Nanobody design against a ferritin-like domain-containing protein

The target is a ferritin-like domain-containing protein from a Marinimicrobia bacterium.

Target sequence: MSNTNAPTVYTAADATGDYRDMLLRLMTRQLYAETATAEVFGRSIGVAPTWREKHLAAEFALEEAQHSQILCNLLTDLGEDPENLIANRPPAASFWSVDLDN

Starting nanobody, numbered sequentially: EVQLVESGGGLVQAGGSLRLSCAASGFSIRLSLLTWYRQAPGKEREWVAAILGESNTDYADSVKGRFTISRDNSKNTVYLQMNSLKPEDTAVYYCNVYRLSLDEPAKDYWGQGTQVTVSS

A model of the two together, with the target as the first chain:
Amino acid sequence: MSNTNAPTVYTAADATGDYRDMLLRLMTRQLYAETATAEVFGRSIGVAPTWREKHLAAEFALEEAQHSQILCNLLTDLGEDPENLIANRPPAASFWSVDLDN
Amino acid sequence: EVQLVESGGGLVQAGGSLRLSCAASGFSIRLSLLTWYRQAPGKEREWVAAILGESNTDYADSVKGRFTISRDNSKNTVYLQMNSLKPEDTAVYYCNVYRLSLDEPAKDYWGQGTQVTVSS
Repeated sequence: MSNTNAPTVYTAADATGDYRDMLLRLMTRQLYAETATAEVFGRSIGVAPTWREKHLAAEFALEEAQHSQILCNLLTDLGEDPENLIANRPPAASFWSVDLDN
Repeated sequence: EVQLVESGGGLVQAGGSLRLSCAASGFSIRLSLLTWYRQAPGKEREWVAAILGESNTDYADSVKGRFTISRDNSKNTVYLQMNSLKPEDTAVYYCNVYRLSLDEPAKDYWGQGTQVTVSS
């Protein structure tokens, strides 16, 4: 019942004001974490001791990269430049330890 | 099918605490933007707390320091711990999930709402 009559309240394209600022903060922090995690799994391929572990690392790296692409698309809709954000990613302490260890 | 079920609302004295739950089924909440909104009678719905991923959170100024959003991946559930409740926190609280996908347009899902009433 509620789904058909509930207003579609917010998409990234419709966000304004304080809500938009919150989305930018959350999505940018998440992009930093997801791209960093993809890089960690990518680097681990070379050092993993068995082919099975190398294969799993590649699968996890791909999963994180796909999540990163979703965030890139949403940030682009909000008027950001995700490639520039990733290139200027801050030290991991601001985002990594919160998301990557969980 | 995607379902969101809120629970935990009720009547509480000012200064008291409540914990709201939003149980999701039909998808993993791991990479979804989950937002708690509230709507008081005669007012527009407003966001109060959001979480994206495990612990990437943000809060509206009016609840910062009093409310805590969290999640339990094993139960596919997100929580809102509300402390130091005030009469102005009285509202219907809604869980919203902004589901992220490469294959389909992003889409919001809403729970039915749970009433929180804070008496003086």

All structures and effects on binding here are computed predictions, not measurements.

Trial 1. Y98→L/L100→F has a positive predicted binding outlook and becomes the best design so far. In CDR3, Y98 touches target T11 and L74 and hydrogen-bonds to the A12 backbone, whereas L98 rests against Y10. F100 keeps the leucine's contacts with target I70 and L74 and also reaches M27. The pose shifts: binder P105 meets target V9, and binder A106 and D108 form backbone hydrogen bonds with target Y10 and T8, respectively. This pairing may explain the gain, but neither change can be credited alone.

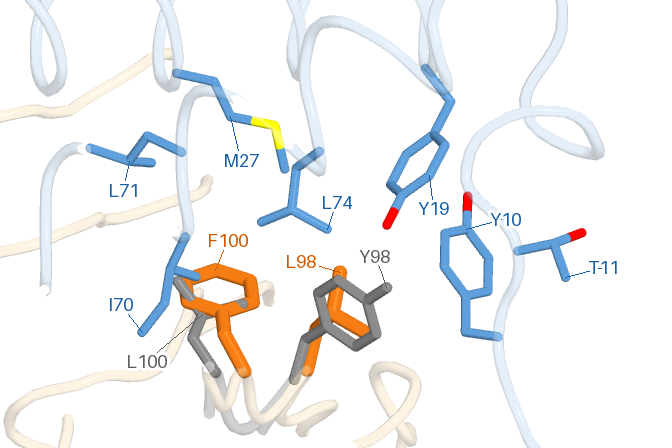
Y98→L/L100→F, with old side chains in gray, new ones in orange and target residues, including Y10, M27, I70 and L74, in blue. Dashes in these pictures mark polar contacts in a single prediction; some don't hold up in repeat predictions, and the text doesn't count them.

Trial 2. The model estimates that D108→N greatly diminishes binding. This CDR3 position trades its backbone hydrogen bond with target T8 for simple contact with T8 and V9. Binder L98 and A106 also lose their hold on target Y10, and P105 leaves V9. A small substitution seems to unsettle the loop's pairing with the target, and D108 stays.

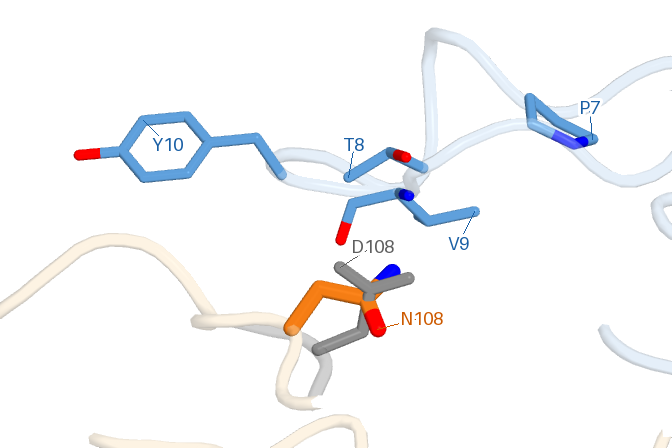
D108→N beside target P7, T8, V9 and Y10.

Trial 3. N56→E is a predicted setback for binding and is dropped. In CDR2, N56 hydrogen-bonds to target R29, Q30 and the L26 backbone. Glutamate forms a salt bridge with R29 and still touches Q30, but gives up that network. The short amide, which can both donate and accept hydrogen bonds, probably fits better than a longer, charged group.

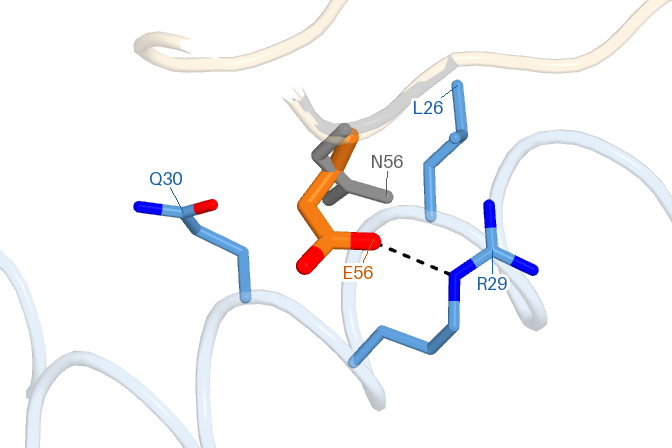
N56→E with target L26, R29 and Q30.

Trial 4. Under L33→R, predicted affinity falls sharply. L33 in CDR1 only grazes target Y19, L23 and L26, and with arginine the model finds no reliable binding arrangement. A long, charged side chain is plausibly hard to accommodate beside this hydrophobic surface. Leucine is retained.

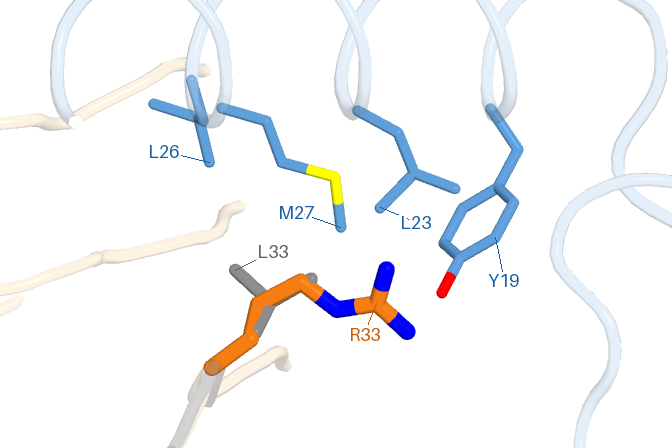
L33→R, laid onto the earlier design's pose, near target Y19, L23, L26 and M27.

Trial 5. Introducing T35→F strongly decreases predicted affinity, so it is discarded. T35 in CDR1 has no consistent contact with the target, while phenylalanine reaches target Y19 and M22. These added contacts do not explain the loss, though the ring may crowd a surface that binder W47 already covers.

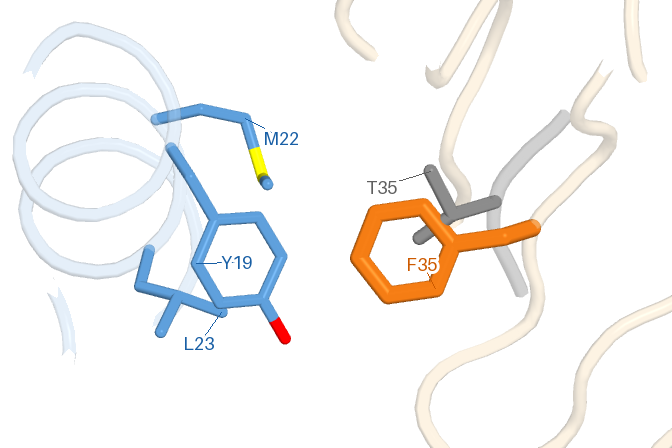
T35→F facing target Y19, M22 and L23.

Trial 6. For S101→V, the predicted binding outlook is neutral. Serine and valine at this CDR3 position both merely brush target I70, so the extra hydrophobicity apparently has little to work on. S101 remains.

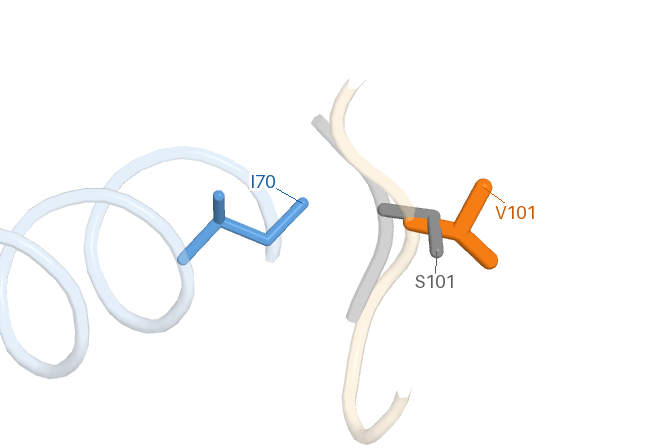
S101→V next to target I70.

Trial 7. By the model's estimate, L52→S weakens binding substantially. L52 in CDR2 nestles against target L26, M27 and Q30, which serine hardly reaches. Binder N56 also loses its hydrogen bonds to target L26 and Q30, and new contacts from binder L33 and W47 do not compensate. Leucine likely both fills this patch and steadies its neighbor, and it stays.

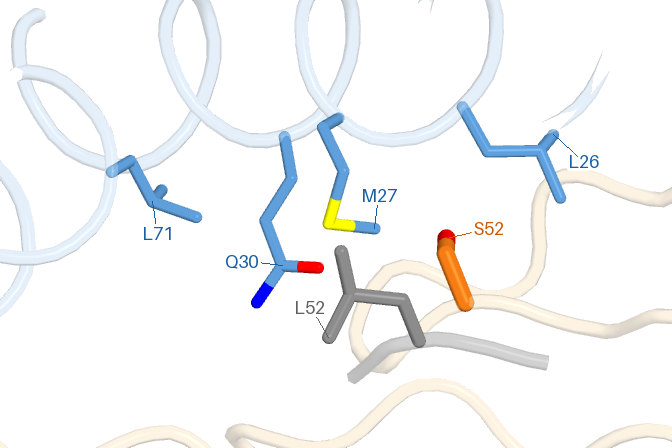
L52→S among target L26, M27, Q30 and L71.

Trial 8. D58→P/F100→M is a major predicted setback and is not kept. D58 in CDR2 lies against target M22 and L26 and forms a salt bridge with R25, while binder F100 covers target M27, I70 and L74. The variant cannot be placed on the target with confidence. Proline may distort the backbone, or methionine may fill the ring's space poorly; the pair does not separate these possibilities.

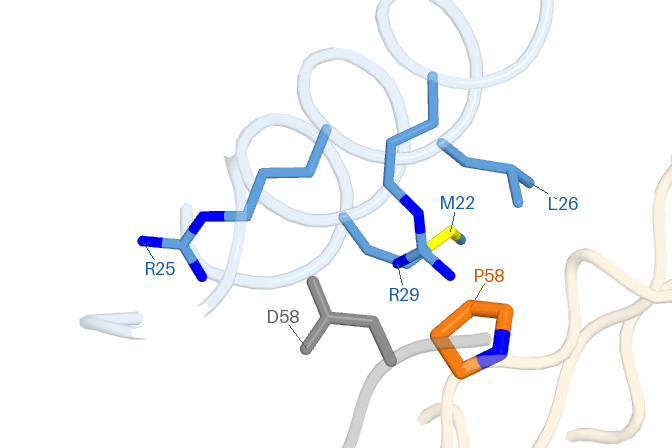
D58→P near target M22, R25, L26 and R29.

Trial 9. Under L33→R/D108→T, expected affinity drops steeply, and both changes are discarded. Before them, binder L33 skims target Y19, L23 and L26, and binder D108 pairs with the target T8 backbone. Afterward, no dependable complex emerges. L33→R does this alone in trial 4, so the effect of threonine remains unknown.

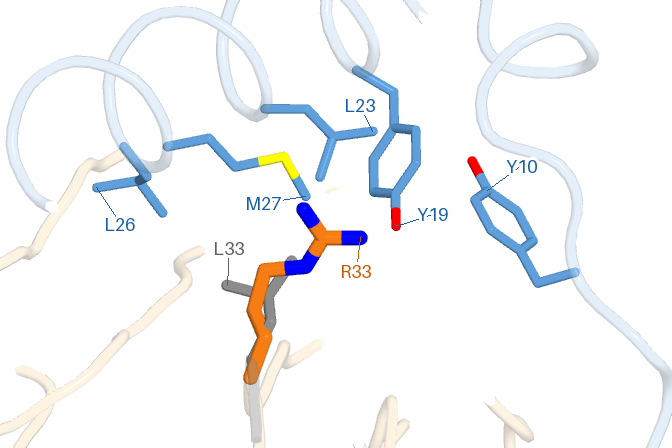
L33→R, overlaid on the earlier design's pose, with target Y10, Y19, L23, L26 and M27.

Trial 10. Introducing L31→F increases predicted affinity, giving a new best design so far. L31 in CDR1 contacts target H67, and phenylalanine keeps that contact while extending to I70 and L71. The broader ring probably buries more of this helix's hydrophobic face, next to the area binder F100 covers.

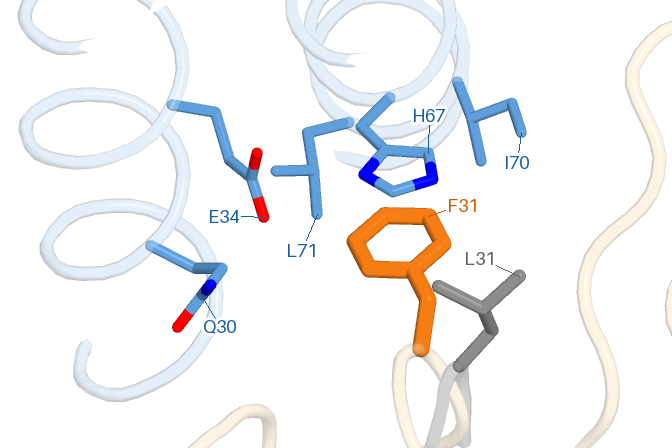
L31→F with target H67, I70 and L71.

Trial 11. T57→K has a neutral predicted outlook for binding. Both residues at this CDR2 position hydrogen-bond to target R29 through their own backbone, which likely explains why the side chain matters little. T57 is retained.

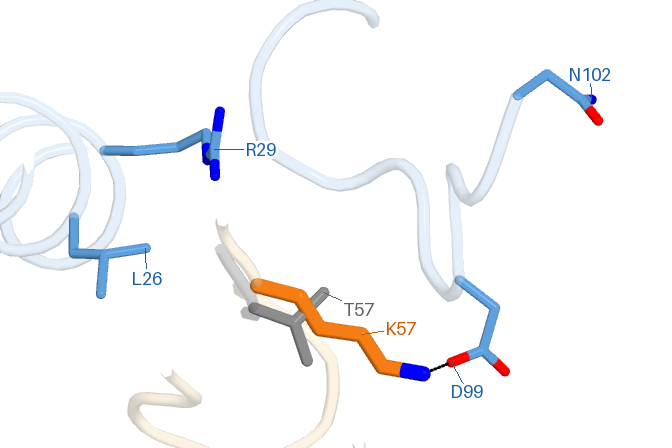
T57→K near target L26, R29, D99 and N102.

Trial 12. The model estimates that K107→E leaves binding about the same. K107 in CDR3 makes no persistent target contact, and glutamate only brushes target T8. Neither charge appears to find a partner, and lysine stays.

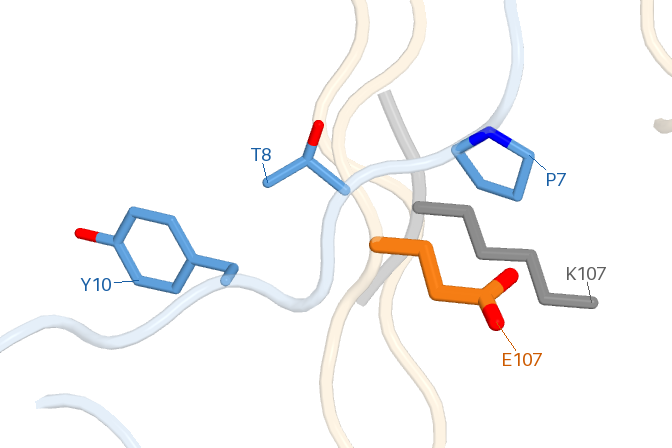
K107→E beside target P7, T8 and Y10.

Trial 13. Introduced into the best design so far, A50→L is a large predicted setback. Both side chains at this CDR2 position touch target M22, but with leucine, binder W47 loses target Y19, L52 loses M27 and D58 loses L26. Although binder N56 picks up target W96, the extra bulk seems to wedge the surfaces apart. Alanine remains.

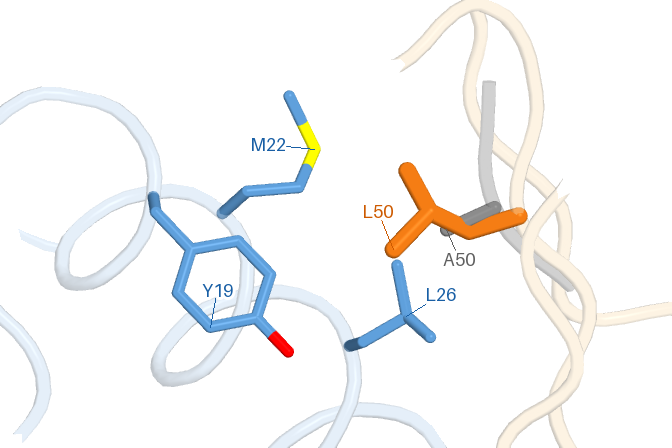
A50→L facing target Y19, M22 and L26.

Trial 14. Under D58→S, predicted affinity holds steady. In the best design so far, binder D58 forms salt bridges with target R25 and R29 and touches M22 and L26. Serine hydrogen-bonds to R25 and keeps the L26 contact, while binder N56 gains contact with target R29 and W96. The negative charge thus appears dispensable, but without a gain D58 stays.

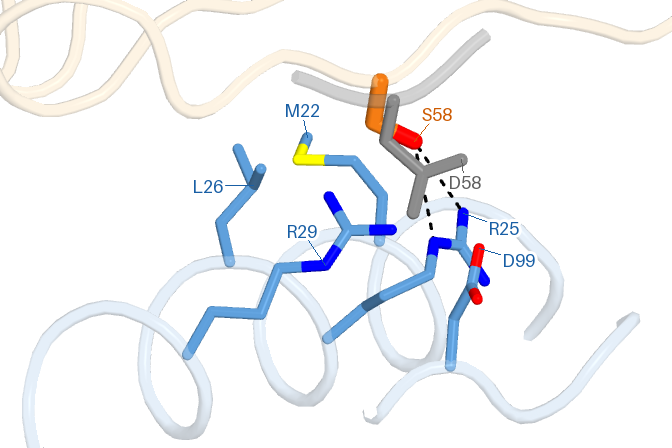
D58→S with target M22, R25, L26 and R29.

Trial 15. Introducing A106→S leaves expected affinity essentially unchanged. In the current model, this CDR3 alanine only lightly touches target Y10, and serine grazes Y10 and L74. Binder S55 gains a hydrogen bond to the target D99 backbone, without evident benefit. Either small side chain seems to fit, and A106 is kept.

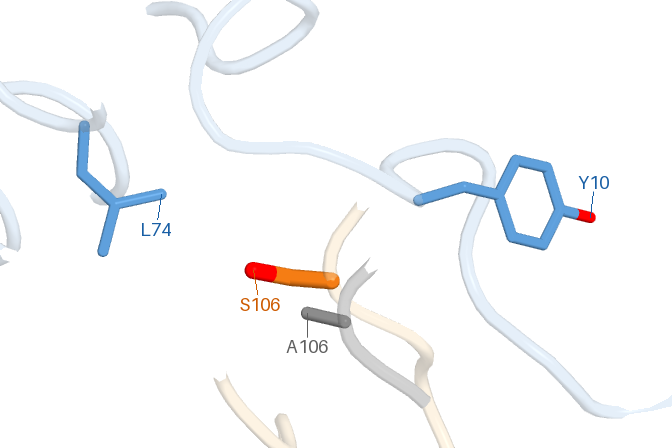
A106→S near target Y10 and L74.

Trial 16. The predicted binding outlook for D108→Y is positive, and it becomes the best design so far. By this stage binder D108 only skims target P7 and Y10. Tyrosine restores the backbone hydrogen bond with T8, leans against Y10 and hydrogen-bonds to Y19, while binder A106 settles against target Y10. Unlike asparagine in trial 2, it offers a ring and a far-reaching hydroxyl, which may tie the target's N-terminal loop to the helix carrying Y19.

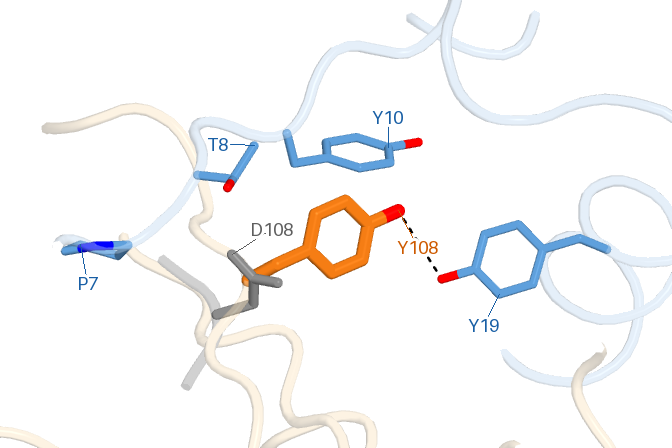
D108→Y with target P7, T8, Y10 and Y19.

Trial 17. The model estimates that L52→H severely diminishes binding, so leucine stays. Binder L52 fits against target L26, M27 and Q30, but histidine yields no trustworthy placement. Together with the serine result, this suggests that the site needs a nonpolar side chain of leucine's size and shape.

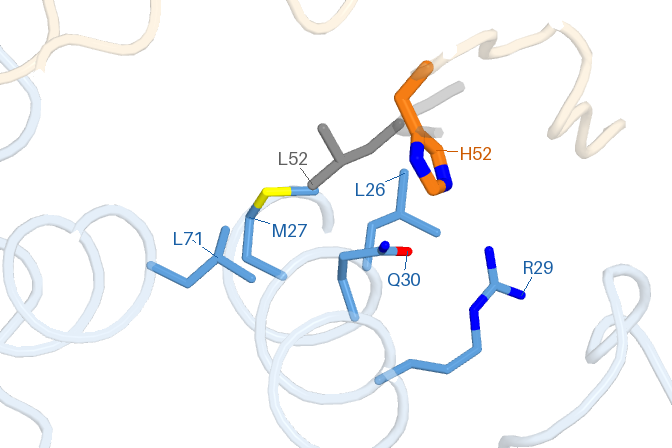
L52→H among target L26, M27, R29, Q30 and L71.

The best design overall comes from trial 16 and carries L31→F/Y98→L/L100→F/D108→Y. It is predicted to bind far better than the start, with a confidently modelled interface.

Final sequence: EVQLVESGGGLVQAGGSLRLSCAASGFSIRFSLLTWYRQAPGKEREWVAAILGESNTDYADSVKGRFTISRDNSKNTVYLQMNSLKPEDTAVYYCNVLRFSLDEPAKYYWGQGTQVTVSS

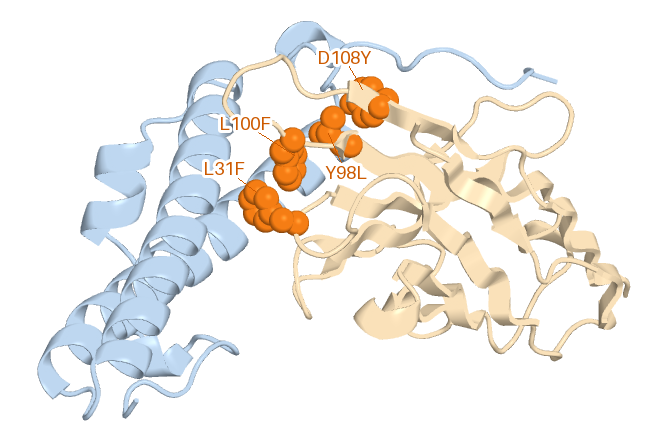
The final complex, with the target in pale blue, the binder in pale orange and side chains that differ from the start as orange spheres.

Against this target, the predictions favor hydrophobic coverage of the helices: binder F31 on target H67, I70 and L71, with F100 and L102 nearby around I70. Against the target's Y19–Q30 stretch, they favor a small residue at binder 50 beside W47, leucine at 52, and asparagine at 56 for its hydrogen bonds. Along the target's N-terminal loop, they favor backbone pairing through binder 106 and 108, with L98 against target Y10 and a tyrosine at 108 that reaches target Y19. L98 and F100 are supported only as a pair.

Binder positions 57, 58, 101, 106 and 107 tolerate the single changes tried. The predictions argue against added bulk at 35 or 50, arginine at 33, serine or histidine at 52, glutamate at 56, asparagine at 108, and the combination of proline at 58 with methionine at 100.